A nanobody against an Akkermansia flavodoxin-like protein

The target is a flavodoxin-like domain-containing protein from Akkermansia.

Target sequence: MEITIIYGTETGNSESLAQDARAKLTKLGHQAKVVDMEGMTVEQLKNAGTLLVITSTWGDGEPPTNAEALHQELKDSSEDLSEVSYAVFALGDEFYENFCQAGKDFDSFLECLKAQRLLPVVLSNGDHDDTFPEWVDAIAEKLS

Starting nanobody, numbered sequentially along the chain: EVQLVESGGGLVQAGGSLRLSCVASGITIRFYRLAWYRQPPGNERDWVATIQLSIKKYADSVKGRFTVSRDNAKNTLYLQMNSLEPEDTATYYCWDEFDKIWGQGTLVTVSS

All structures and binding outcomes here are computational estimates, and none has been measured.

The first variant carries F98Q in the nanobody's CDR3. The starting design, which serves as the baseline, cannot be placed reliably on the target, so F98 has no assignable partners. The variant ranks about level with it and is not kept. Q98 rests against target P120, without evident benefit.

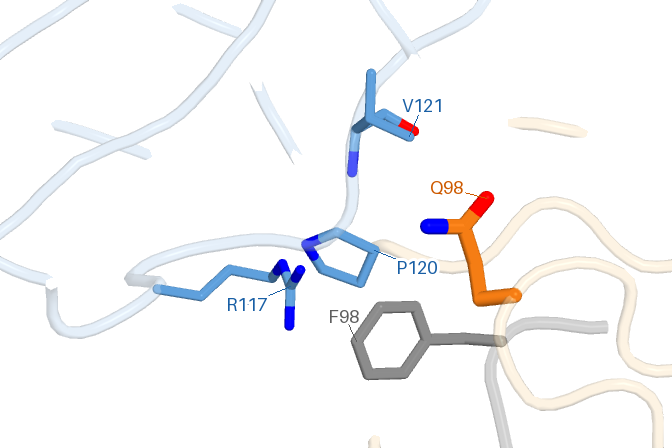
F98Q beside target R117, P120 and V121, with the old side chain in gray, the new one in orange and target residues in blue. In every panel, a dashed line is a polar contact in that particular model; the text counts only contacts that most of the models share.

R30L replaces a CDR1 arginine, whose partners are likewise undefined, with leucine. The mutation is expected to hurt and is dropped. The binding position remains uncertain, so contacts cannot explain the loss.

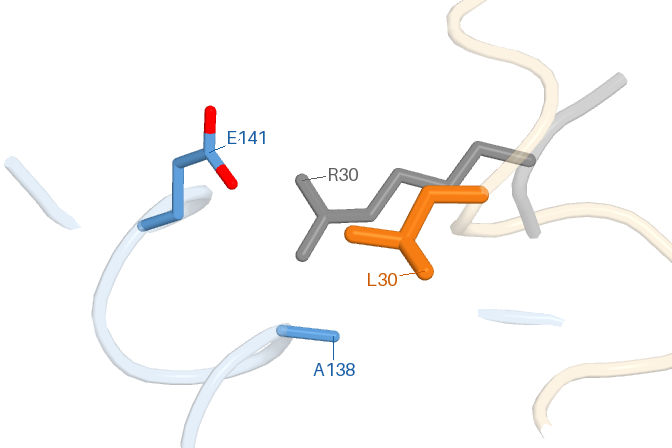
R30L beside target A138 and E141.

I55V shortens a CDR2 side chain, also without assignable contacts, by one carbon. This variant is predicted to bind far more tightly and becomes the baseline. The nanobody now has a defined position, with V55 against target T131. The smaller branched side chain may fit near this helix where isoleucine crowds it.

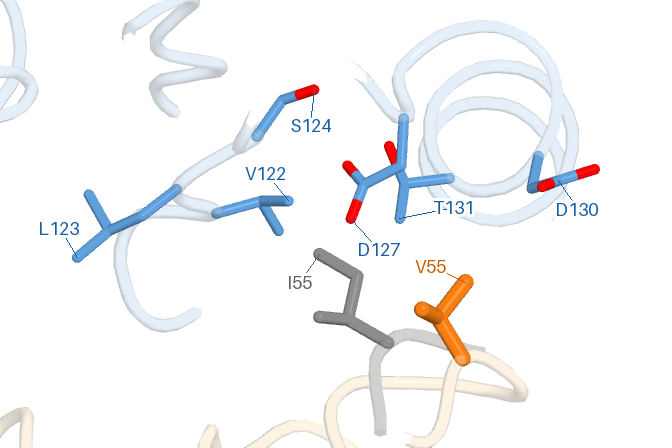
I55V beside target D127, D130 and T131.

F31Y adds a hydroxyl to a CDR1 ring that lies against target L119, P120, A138 and K142. The mutation is predicted to be advantageous and is carried forward. Y31 keeps those partners except P120 and forms a hydrogen bond to target E141, while binder L53 gains contact with target W135. Tyrosine probably suits this site because it covers nonpolar surface while reaching a carboxylate at the edge.

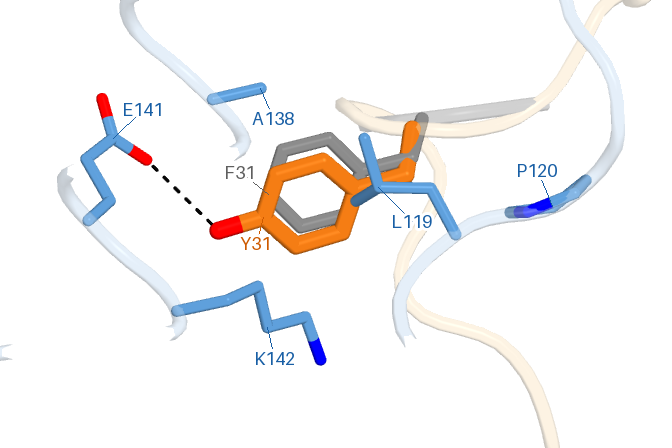
F31Y beside target L119, P120, A138, E141 and K142.

L53Y replaces a CDR2 leucine that touches target V122, T131, E134 and W135. The variant ranks higher and becomes the baseline. Y53 lies against target E134 and A138. Binder Y31 regains target P120 and binder V55 reaches target D127, although binder Q52 leaves target V122. The broad ring may sit better along the helix and help settle the neighbouring residues.

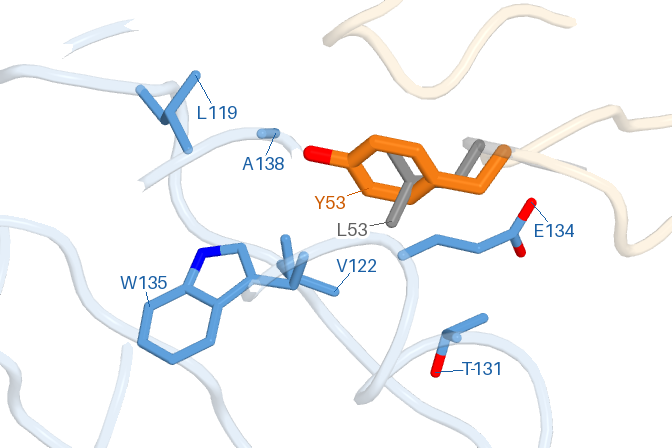
L53Y beside target V122, E134, W135 and A138.

K56I+K57P removes two CDR2 lysines. K56 has no consistent partner, whereas K57 forms a salt bridge with target D127 and a hydrogen bond to the backbone of target N125. By the model, the variant is more likely to bind, and both mutations are kept. Neither new residue holds a lasting contact with the target, but binder R33 now touches target L123. Proline restricts the backbone, so a better loop shape might outweigh the lost bonds, though neither mutation can be credited alone.

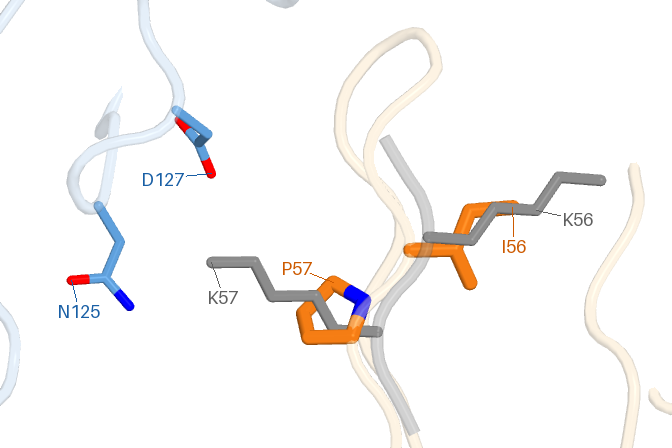
K56I+K57P beside target N125 and D127.

Y32D+S54T changes a CDR1 tyrosine resting on target P120 and a CDR2 serine that hydrogen-bonds to target E134 through both backbone and side chain. The pair is predicted to be highly damaging and is discarded. D32 only grazes target P120, and T54 only brushes target D130 and E134, although binder Y53 gains target V122. Losing the ring against proline, the serine's hydrogen bonds, or both could account for the fall.

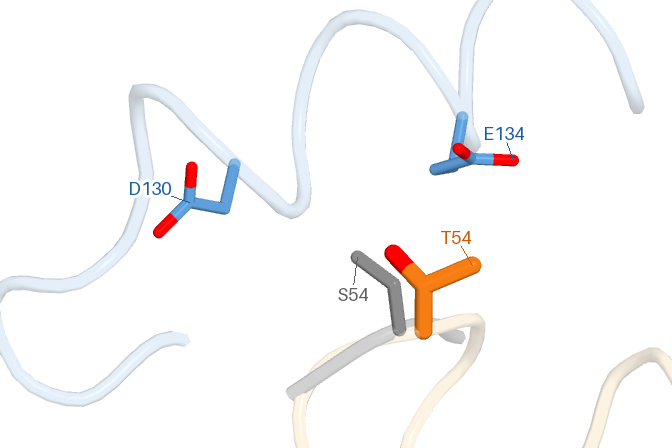
S54T beside target D130 and E134.

Y53L puts leucine in place of the binder tyrosine lying on target E134 and A138. The variant is predicted to bind more weakly, so Y53 stays. Leucine again touches target V122, T131, E134 and W135, while binder Y31 loses target P120. Reaching A138 and supporting the placement of CDR1 seem to matter more than the spread of contacts that leucine offers.

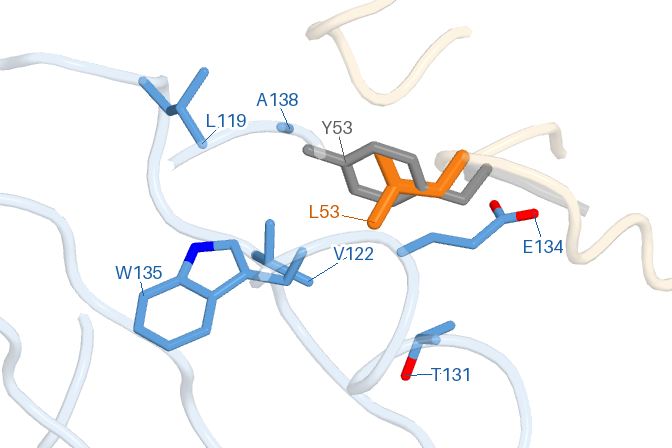
Y53L beside target V122, E134, W135 and A138.

Y53L+V55I combines that mutation with a longer side chain at binder position 55, where valine touches target D127 and T131. This variant ranks far below the baseline and is set aside. L53 meets target E134 and W135, I55 meets target D130 and T131, and binder Y31 again loses target P120. The drop exceeds that of Y53L alone, suggesting that isoleucine's extra carbon carries its own cost.

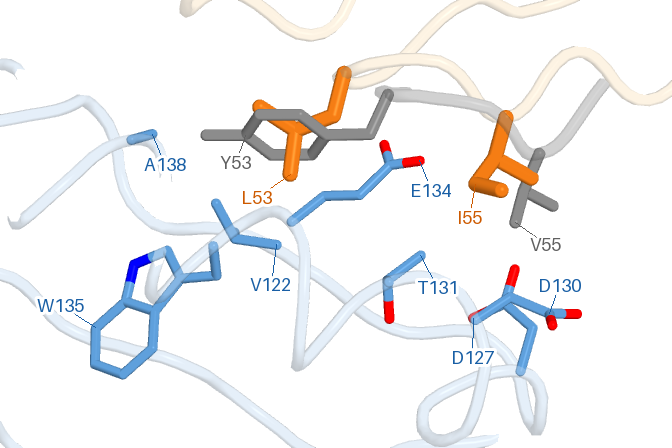
Y53L+V55I beside target D127, D130, T131, E134 and W135.

Y32W+S54N enlarges both the binder ring on target P120 and the binder serine bonded to target E134. Together the mutations are expected to hurt greatly, and neither is kept. W32 still covers target P120, while N54 leans on target E134 and bonds instead to the backbone of target D130. Binder Y53 gains target V122, T131 and W135, but binder Y31 and V55 lose target P120 and T131 respectively, and the salt bridge from binder R33 to target E94 breaks. The added bulk may shift the interface. Both variants that replace S54 lose its bonds to target E134, but neither separates that loss from the change at binder position 32.

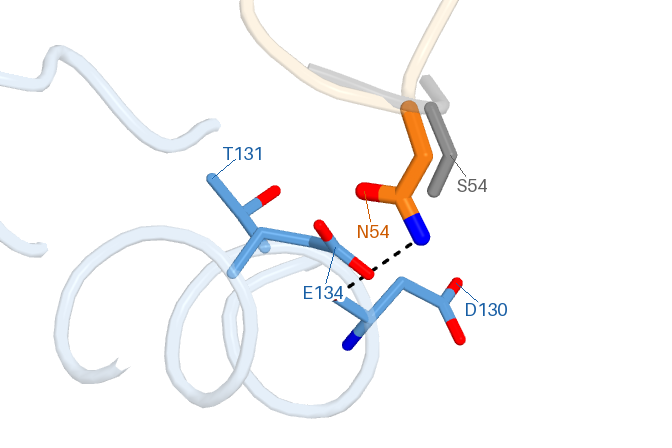
S54N beside target D130, T131 and E134.

Y31F removes the hydroxyl from the binder tyrosine that bonds to target E141 and touches target L119, P120, A138 and K142. The model makes this variant far less likely to bind, and Y31 is retained. The nanobody docks differently, with F31 against target V122, E134 and W135. The hydroxyl therefore appears to help fix the ring's location, as a directional hydrogen bond can.

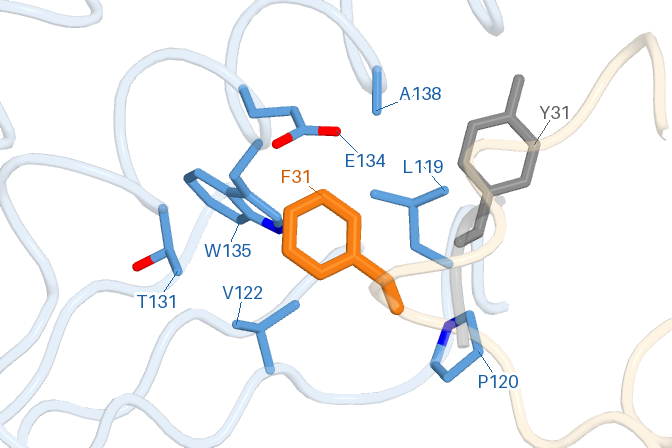
Y31F beside target L119, P120, V122, E134 and W135.

R30K+Q52V alters the binder arginine that forms a salt bridge with target E141 and the binder glutamine that bonds to the backbone of target L123. The variant ranks lower and is not adopted. K30 preserves the salt bridge, but V52 makes only a glancing contact with target T131. Binder R33 and V55 lose target L123 and D127 respectively, while binder Y53 gains target W135. Valine's side chain cannot hydrogen-bond, which makes it the likelier cause, although the lysine may contribute.

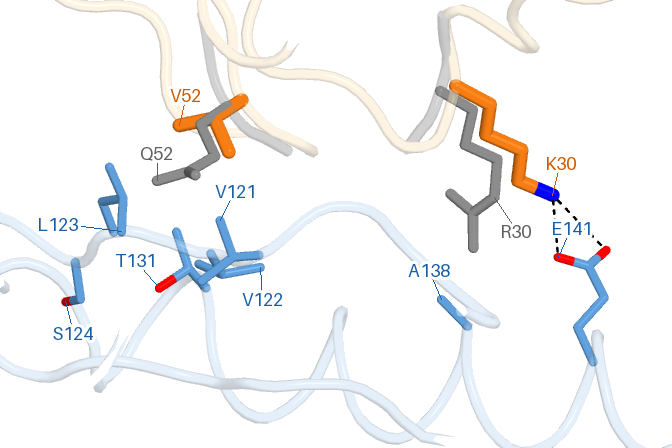
R30K+Q52V beside target L123, T131 and E141.

Y31F+Y32R changes adjacent CDR1 tyrosines, both touching target P120 and the first also bonded to target E141. The pair is predicted to be damaging, and the baseline stands. F31 keeps the ring's contacts but lacks the hydrogen bond, R32 lies on target P120, and binder V55 gains target D130. The missing bond is again a plausible cost. The loss is smaller than with Y31F alone, perhaps because the ring stays in its site here.

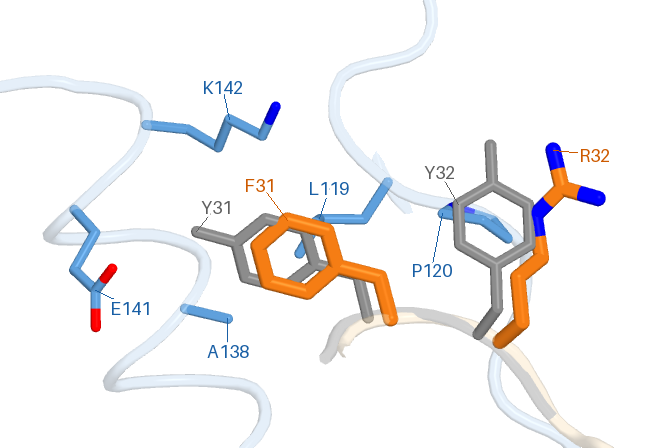
Y31F+Y32R beside target L119, P120, A138, E141 and K142.

Y53H substitutes a smaller, more polar ring for the binder tyrosine on target E134 and A138. The variant is predicted to bind far more weakly and is rejected. It has no dependable docking position, so no contacts explain the result, but an aromatic ring alone seems insufficient here.

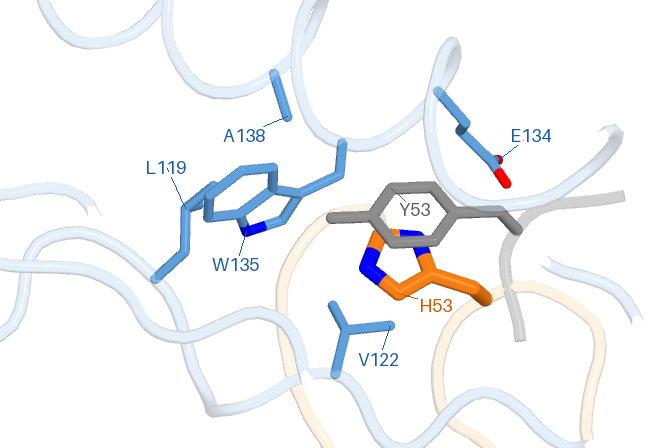
Y53H beside target E134, W135 and A138.

F98Y adds a hydroxyl to the CDR3 ring that rests against target R117, P120 and V121. It ranks lower, and F98 remains. Y98 keeps those contacts and adds hydrogen bonds to target D107 and R117, so the contacts do not account for the decline. The new bonds may fail to repay the cost of stripping water from the polar groups.

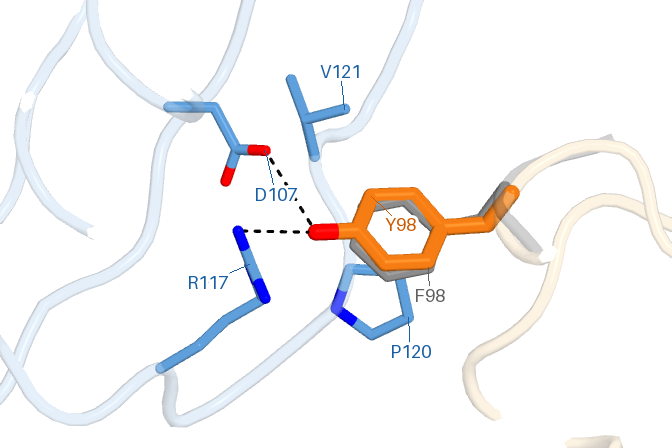
F98Y beside target D107, R117, P120 and V121.

F98Q exchanges the same binder ring, on target R117, P120 and V121, for a flexible amide. The mutation is predicted to be tolerated, with no clear gain, and is not carried forward. Q98 touches target R117 and P120 and hydrogen-bonds to target D107 and the backbone of target V121, while binder E97 reaches target L123. These interactions may roughly offset the loss of the ring.

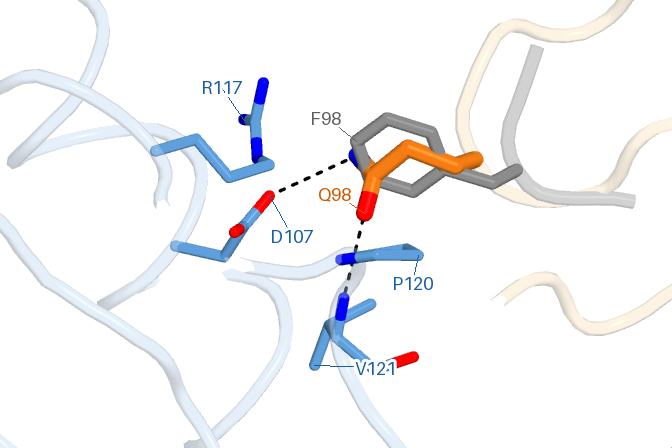
F98Q beside target D107, R117, P120 and V121.

The best design overall carries F31Y+L53Y+I55V+K56I+K57P. It is predicted to bind far more tightly than the starting nanobody, and its interface is modelled with confidence.

Final sequence: EVQLVESGGGLVQAGGSLRLSCVASGITIRYYRLAWYRQPPGNERDWVATIQYSVIPYADSVKGRFTVSRDNAKNTLYLQMNSLEPEDTATYYCWDEFDKIWGQGTLVTVSS

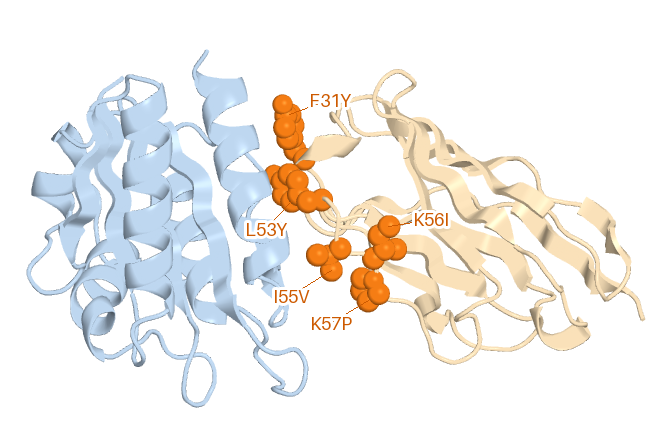
The whole final complex, with the target in pale blue, the binder in pale orange and side chains that differ from the start as orange spheres.

The predictions favor a binder that covers the target's R117 to L123 stretch and the helix bearing E134, A138 and E141. In CDR1 they favor tyrosine at 31, with its ring on target L119, P120 and A138 and its hydroxyl on target E141. Around it, binder Y32 covers target P120, and the positive charges of binder R30 and R33 pair with target E141 and E94.

In CDR2 they favor tyrosine at 53 against the helix and a compact valine at 55 against target D127 and T131. Paired mutations give less direct support for hydrogen-bonding side chains at binder Q52 and S54, facing target L123 and E134, and for isoleucine and proline over the lysines at binder positions 56 and 57. In CDR3, position 98 accepts phenylalanine or glutamine against target R117 and P120.

The predictions disfavor a binder with phenylalanine at 31, leucine or histidine at 53, isoleucine at 55 or tyrosine at 98. They also argue against leucine at 30, tried only in the starting design, and against replacing Y32 and S54 together.